Client: A tryptophan stands out at this site, on a helix beside a phenylalanine. The target is Glc operon protein GlcG from Actinomycetes: MHGLGLDGARLIIDAALDAARAAGIRVSCCVVDAAGDEIAGIRMDGAPWFTCGVARSKARTAARMGVDSAVVAGIKADHPELVTLIDGQLPFDVTTLPGGVVIRDGQAVAGAVGVSGAHPDQDVAVARAGVDAWLGR

The starting binder is a nanobody, numbered sequentially rather than by an antibody scheme: QVQLVESGGGLVQPGGSLRLSCAASGFIFSEYLMNWYRQVPGQGLEWVTSISRGGKTEYADSVKGRFTVSRDNPKSTVSLQMNSLKPEDTGVYYCMALNLGRNGWEHWGQGTQVTVSS

Backbone model:
Amino acid sequence: MHGLGLDGARLIIDAALDAARAAGIRVSCCVVDAAGDEIAGIRMDGAPWFTCGVARSKARTAARMGVDSAVVAGIKADHPELVTLIDGQLPFDVTTLPGGVVIRDGQAVAGAVGVSGAHPDQDVAVARAGVDAWLGR
Amino acid sequence: QVQLVESGGGLVQPGGSLRLSCAASGFIFSEYLMNWYRQVPGQGLEWVTSISRGGKTEYADSVKGRFTVSRDNPKSTVSLQMNSLKPEDTGVYYCMALNLGRNGWEHWGQGTQVTVSS
């Protein structure tokens, strides 16, 4: 019965920010619902201007593809025509950049988190910290 | 195979200058936003500057007026001219290439050490 809403997005963002500060990095973080519509987003002071849009693209891709954005790179390698067709049907550009992490409530996609601003592994780790905080609520 | 190779780092006295270079291969360089980051001892990874595909530049406040980023698309290189260097500029400088399009990709170099010390 618990969908992802504003309170959940704020919890996710706070946990992601704590993880980014602990790692000494500056990022943007975006939380979207299952449709890929933005619920909330932030840019840390010192994070580059382009990170807001990149974080959003990662989140939207993960939510609409139903897999972490890093996984989309492998799907594209195996099935490039399918990814092209899917991308053409979406109102945003699909990305293969790591840092978009799906939020699941059981089997269902509840939404996604996107993080941009550091090395790909760090972006994923920060996004994962946010998702884990929501799952542990 | 994508490669980004930084060079030009070294030891320099405060007030000195260095010019970093990043040679790129294995991708269409002109399609990428190019970035410089630095890992400062004890402070984590810090964004330094970006240069867009069209040459538009942005700088962190801490380096504005002292550093100049440039790119040479035919040679697939991005450069960072660092003037009036301070001990606070000490760190490992990384080149990072980012494609913001639908086939987005992020590539990092191995870094080059810059040490500003008496």
């Amino acid at each position: 019965m618990h969908g992802l809403g504003l309170d959940g997005a704020r919890l996710i963002i706070d946990a992601a920010l704590d993880a980014a500060r602990a790692a000494g990095i500056r990022v943007s973080c975006c939380v979207v619902d299952a449709a890929g519509d933005e619920i909330a987003g932030i840019r840390m002071d010192g994070a580059p201007w382009f990170t807001c849009g990149v974080a959003r693209s990662k989140a939207r891709t993960a939510a609409r593809m139903g897999v972490d954005s890093a996984v989309v790179a492998g799907i594209k390698a195996d099935h490039p025509e399918l990814v092209t067709l899917i991308d053409g049907q979406l109102p945003f550009d699909v990305t293969t950049l790591p840092g978009g992490v799906v939020i699941r409530d059981g089997q269902a996609v509840a939404g996604a988190v996107g993080v941009s601003g550091a090395h790909p592994d760090q972006d994923v780790a920060v996004a994962r910290a946010g998702v884990d905080a929501w799952l542990g609520r | 195979q994508v490669q980004l190779v930084e060079s030009g780092g070294g030891l320099v006295q405060p007030g000195g200058s260095l010019r970093l270079s990043c040679a790129a291969s294995g991708f269409i360089f002109s399609e990428y936003l190019m970035n410089w980051y630095r890992q400062v001892p004890g402070q984590g990874l810090e964004w330094v500057t970006s240069i867009s595909r069209g040459g538009k530049t942005e700088y962190a406040d801490s380096v504005k007026g002292r550093f100049t980023v440039s790119r040479d698309n035919p040679k697939s290189t991005v450069s960072l001219q660092m003037n009036s260097l301070k001990p606070e500029d000490t760190g490992v400088y990384y080149c990072m290439a980012l494609n913001l399009g639908r086939n987005g990709w992020e590539h990092w170099g191995q870094g080059t050490q810059v040490t500003v010390s008496s």

Consultant: Nothing here is measured; every structure and outcome is predicted.

Client: Any binding penalty from N35L, in CDR1?

Consultant: Yes, a predicted penalty. Leucine replaces a polar amide with hydrocarbon, but neither version docks convincingly, so contacts cannot explain the loss. The starting design remains the template, our best so far and the base for new mutations.

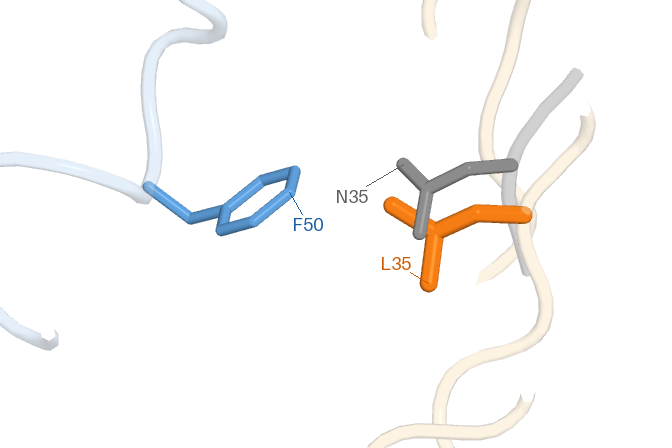
N35L near target Phe50, with the old side chain gray, the new one orange and target residues blue. Only one of the repeated predictions is pictured each time, with dashes for its possible hydrogen bonds; the text goes by what most predictions agree on, which may be fewer bonds.

Client: What is the net effect of S50L, in CDR2?

Consultant: A net loss in predicted binding. A small hydroxyl side chain becomes bulky and hydrophobic, and there is still no reliable pose to interpret. The template stays.

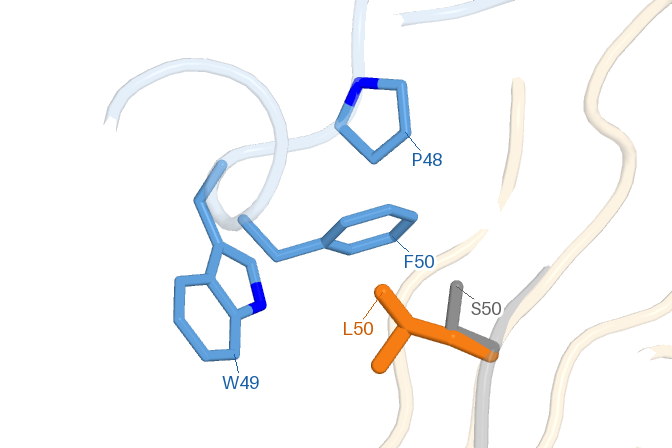
S50L beside target Pro48, Trp49 and Phe50.

Client: Up, down or flat: how does G101F, in CDR3, affect binding?

Consultant: Down, as modelled. Phenylalanine adds a ring and removes glycine's flexibility, but with the docking unresolved, the cause is unclear. We keep Gly101.

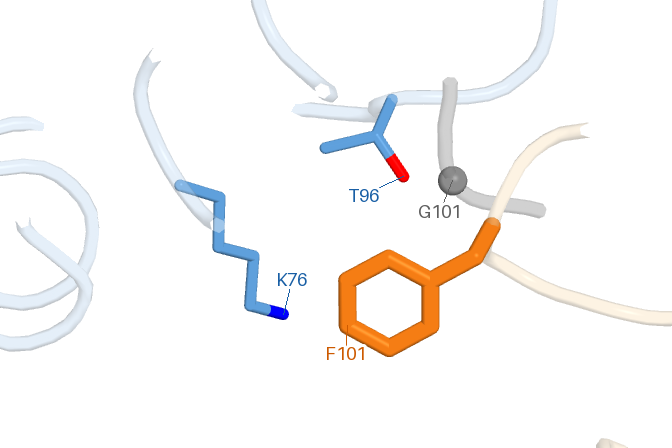
G101F with target Lys76 and Thr96, the old binder overlaid on the new pose.

Client: Does R102A, next along the loop, carry a penalty?

Consultant: None; it's a predicted bonus, and this candidate becomes the template. A credible pose now appears, with binder Ala102 against target Asp87 and Val94. Its backbone hydrogen-bonds to target Lys76 and to the backbone of Val94. The short side chain may help this version of the loop settle.

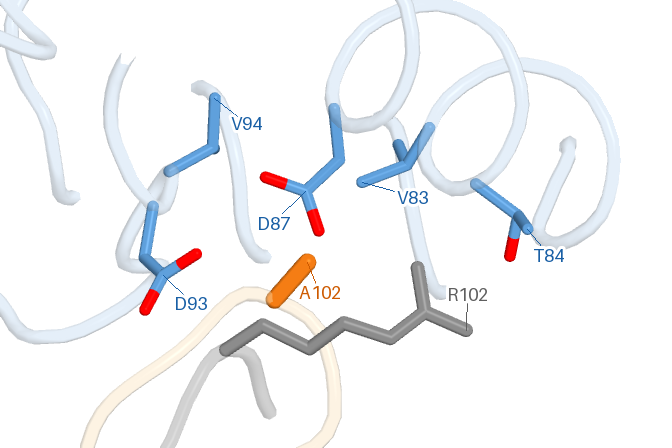
R102A among target Val83, Thr84, Asp87, Asp93 and Val94.

Client: What is the net result of W105A, also in CDR3?

Consultant: A computed gain in binding, so we carry it forward. Binder Trp105 only grazes target Lys76 and Leu97, and alanine still brushes Leu97. Binder Leu100 loses its contact with target Ser57. The large ring probably contributes too little to justify the room it takes.

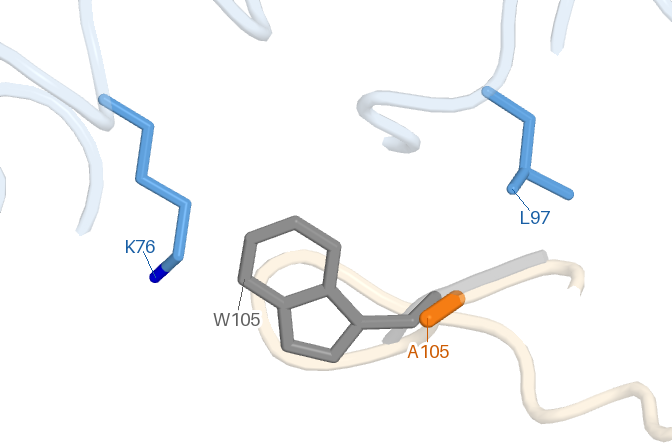
W105A near target Lys76 and Leu97.

Client: Is binding up, down or flat with G104R?

Consultant: Down in the prediction, so the template holds. Binder Gly104 skims target Thr96, whereas arginine lies against Asp93 and Thr95, forms a salt bridge with Asp93 and hydrogen-bonds to the Val94 backbone. However, binder Ala102 loses both backbone hydrogen bonds, which may outweigh the new contacts.

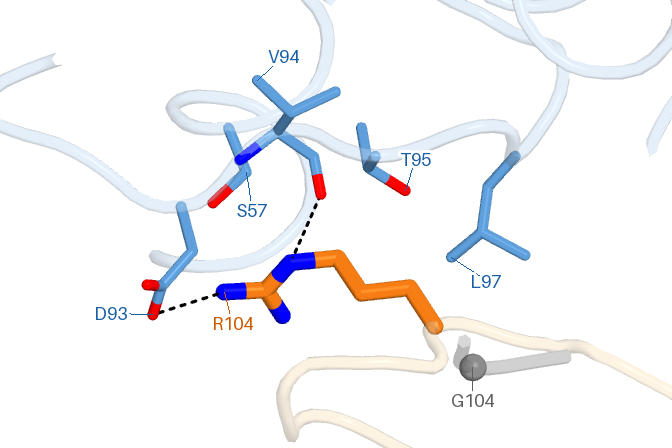
G104R with target Ser57, Asp93, Val94, Thr95 and Leu97.

Client: Any penalty from combining E31L, G54D and G104A?

Consultant: None; predicted binding improves, and all three enter the template. Binder positions 31 in CDR1 and 54 in CDR2 have no lasting target contact before or after. Position 104 trades a light touch on target Thr96 for packing against Thr95 and Leu97, while binder Ala102 loses its backbone bond to target Val94. The added methyl plausibly helps, but this candidate cannot separate the mutations.

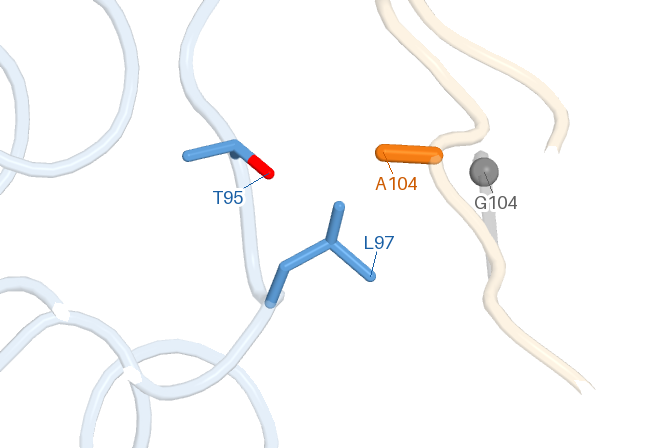
G104A beside target Thr95 and Leu97.

Client: What is the net effect of A105P?

Consultant: A large loss in predicted binding, so Ala105 stays. The alanine only brushes target Leu97, yet with proline the binder has no dependable pose. Proline restricts the backbone and removes its amide hydrogen, which may disrupt the shape of CDR3.

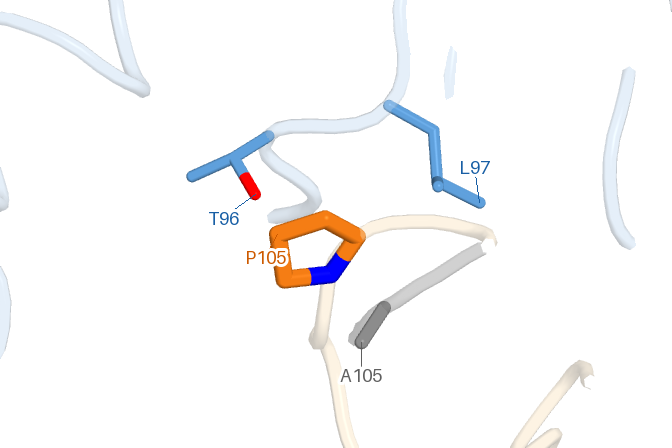
A105P near target Thr96 and Leu97.

Client: Up, down or flat for A102R, which restores the original arginine?

Consultant: Up, as modelled, making this the template. Binder position 102 keeps its backbone hydrogen bond to target Lys76 and adds a salt bridge to the negatively charged Asp87. Binder Met96 and Ala104 lose packing on target Phe50 and Thr95, respectively. Since removing this arginine helps in the starting design, its value seems to depend on context, perhaps on the changes at 104 and 105.

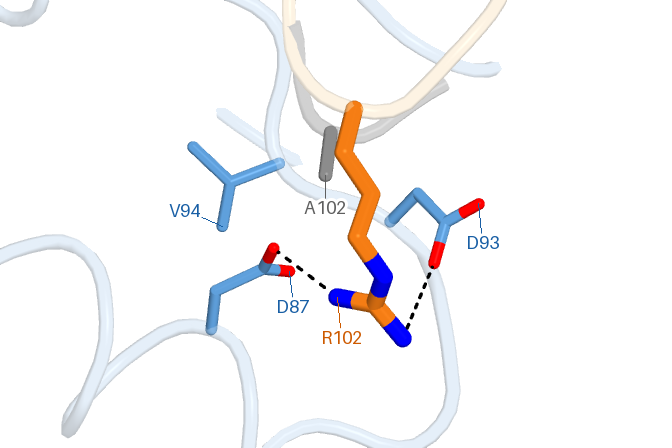
A102R with target Asp87, Asp93 and Val94.

Client: Any binding penalty from S50T?

Consultant: None predicted, and no bonus either. Binder Ser50 lightly touches target Trp49 and Phe50, while threonine grazes only Phe50. Its extra methyl seems to find nothing useful, and the template keeps serine.

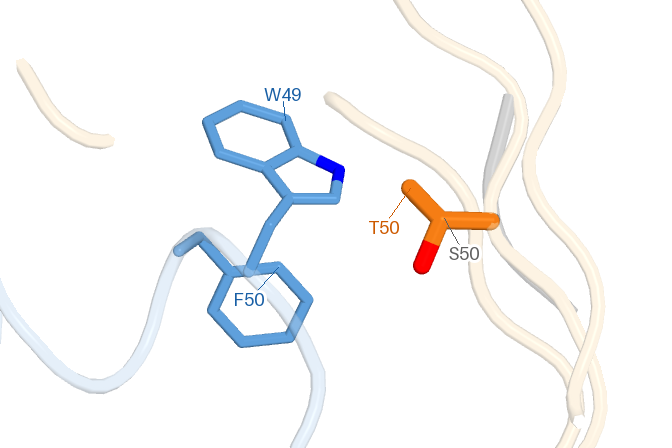
S50T beside target Trp49 and Phe50.

Client: On balance, what does A104K do?

Consultant: It lowers predicted binding and is dropped. Binder Ala104 rests on target Leu97 and makes a backbone hydrogen bond to Thr96. Lysine packs against Thr95 and Leu97, and binder Met96 regains target Phe50, but that hydrogen bond disappears. As with arginine here, a long, charged side chain may gain contacts at the expense of backbone bonding.

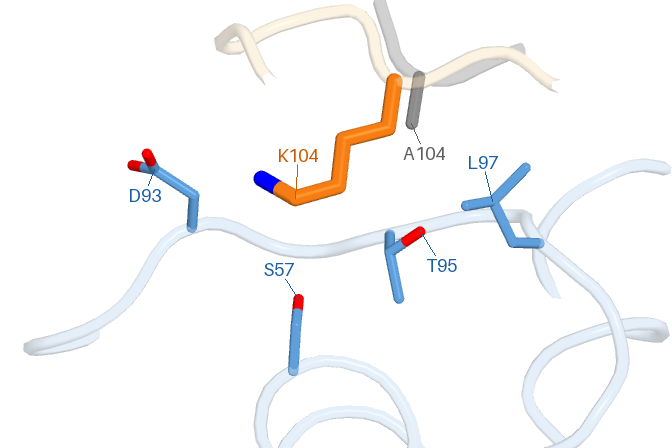
A104K with target Ser57, Asp93, Thr95 and Leu97.

Client: And A104G: up, down or flat?

Consultant: Down, by the prediction, so alanine stays. Glycine gives up the hydrogen bond and the packing, merely skimming target Thr95, Thr96 and Leu97. This isolates the methyl group and suggests that alanine supplies useful contact while steadying the loop.

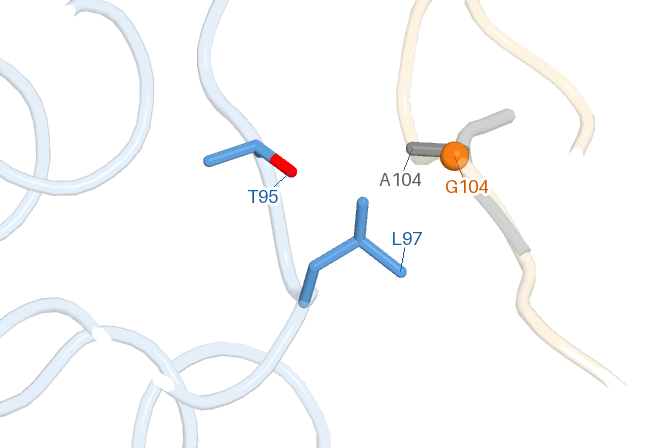
A104G near target Thr95 and Leu97.

Client: Is there a penalty for L33T, S50D and E106Y together?

Consultant: Yes, a large predicted one, and the template is unchanged. Before mutation, binder Leu33 in CDR1 lies against target Trp49 and Phe50, which binder Ser50 also brushes. Binder Glu106 in CDR3 meets target Pro120, near the like-charged Asp123. Afterward, no trustworthy pose remains. Less hydrophobic surface and a new charge beside the aromatic pair could be responsible, but no single mutation can be blamed.

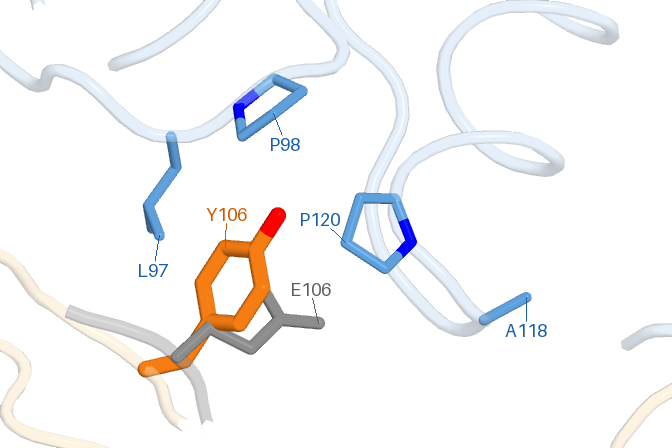
E106Y with target Leu97, Pro98, Ala118 and Pro120.

Client: What is the net effect of L98F, in CDR3?

Consultant: A large loss in computed binding, so we keep leucine. Binder Leu98 sits against target Phe50, and phenylalanine reaches Val54 and Leu97 as well. Those added contacts do not explain the drop, though a rigid ring may fit this space poorly.

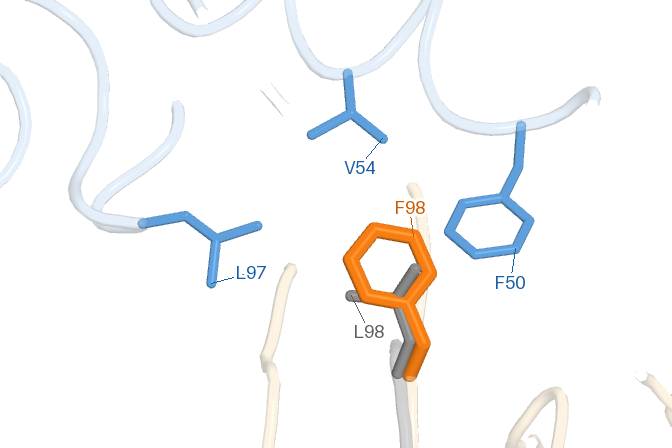
L98F among target Phe50, Val54 and Leu97.

Client: Does N99R send binding up, down or leave it flat?

Consultant: Up in the model, and it joins the template. Neither residue at this CDR3 position contacts the target consistently, but binder Met96 recovers its packing on target Phe50. The benefit may be indirect, through loop shape or charge.

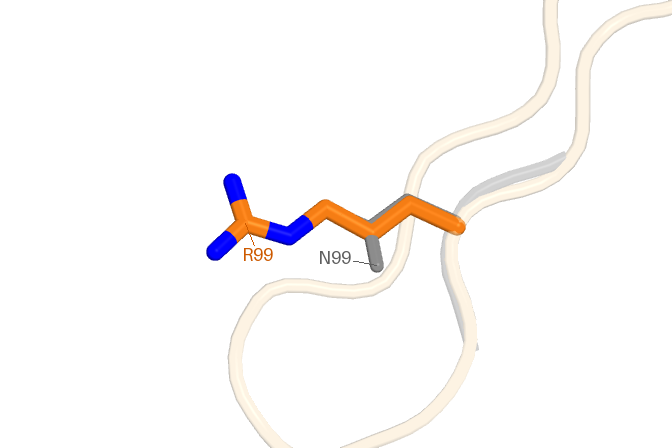
N99R, with no target residue close enough to draw.

Client: Any penalty from N103I?

Consultant: Yes, a predicted penalty, so Asn103 stays. Both side chains just graze target Lys76. Binder Arg102 gains a hydrogen bond to the target's Asp87 backbone, but binder Tyr37 loses one to the target's Gly117 backbone, and binder Glu58 comes off target Trp49. This CDR3 mutation may shift how the wider interface sits.

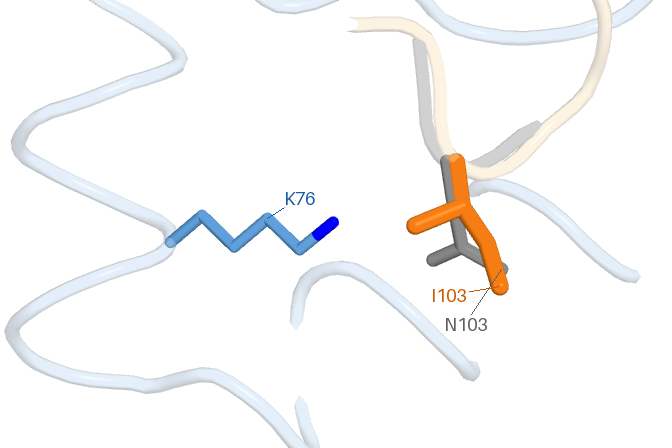
N103I near target Lys76.

Client: What is the net result of G101I?

Consultant: A loss in predicted binding, leaving the template as it is. Binder Gly101 brushes target Asp93 and Val94, and isoleucine only Asp93. Binder Arg102 loses its salt bridge to target Asp87 and its packing on Asp93. In the framework, Leu45 takes over from Gly44 in backbone bonding to target Gly24 and meets target Ile25. With phenylalanine also unfavorable at 101, the loop may need glycine's small size or flexibility.

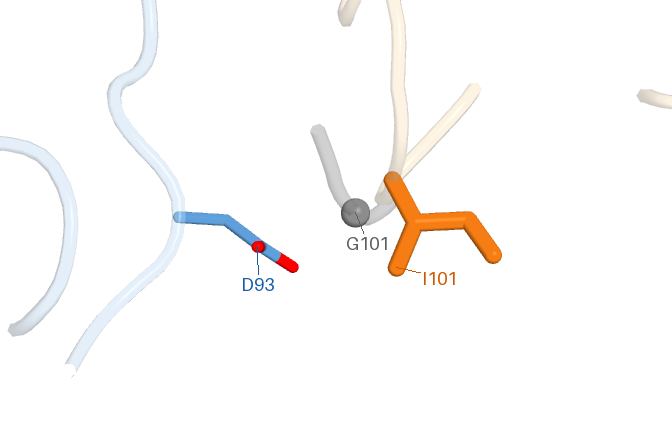
G101I beside target Asp93.

Client: Which design comes out best overall?

Consultant: The current template, carrying E31L, G54D, N99R, G104A and W105A. It has a confidently modelled interface and is predicted to bind far better than the start: QVQLVESGGGLVQPGGSLRLSCAASGFIFSLYLMNWYRQVPGQGLEWVTSISRDGKTEYADSVKGRFTVSRDNPKSTVSLQMNSLKPEDTGVYYCMALRLGRNAAEHWGQGTQVTVSS

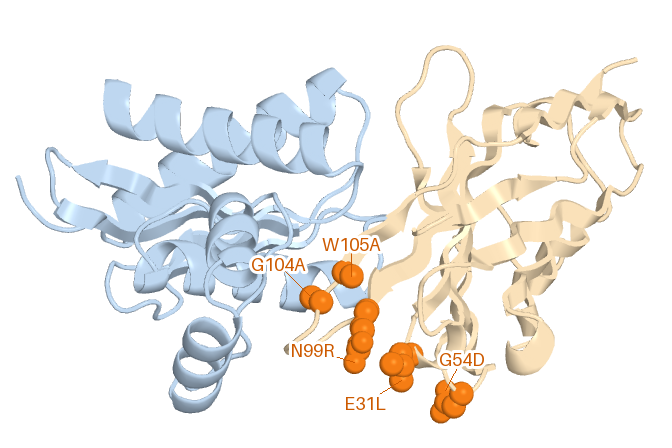
The final complex, with the target pale blue, the binder pale orange and side chains that differ from the start as orange spheres.

Client: So what does this target want from a binder?

Consultant: The predictions favor mostly hydrophobic cover for its aromatic pair. Binder Leu33, Asn35, Met96 and Leu98 surround target Phe50, while binder Leu33 and Glu58 meet target Trp49. More hydrocarbon is not automatically better: asparagine is preferred to leucine at binder 35, leucine to phenylalanine at 98, and a small hydroxyl side chain suits 50.

The binder's framework contributes too, although no candidate varies it. Its Trp47 rests on target Pro48, its Leu45 and Trp108 cover target Ala118 and His119, and its Tyr37 and Gly44 hydrogen-bond to the target backbone at Gly117 and Gly24, respectively. Binder Glu106 and Trp108 share target Pro120.

In CDR3, the predictions favor arginine at 99, glycine at 101, asparagine at 103, and alanines at 104 and 105 near target Leu97. In that setting, they favor Arg102 paired with target Asp87. They argue against proline or tryptophan at 105, long positive side chains at 104, bulk at 101, and the combination of L33T, S50D and E106Y. Above all, they caution against adding contacts at the cost of the loop's existing hydrogen bonds and salt bridge.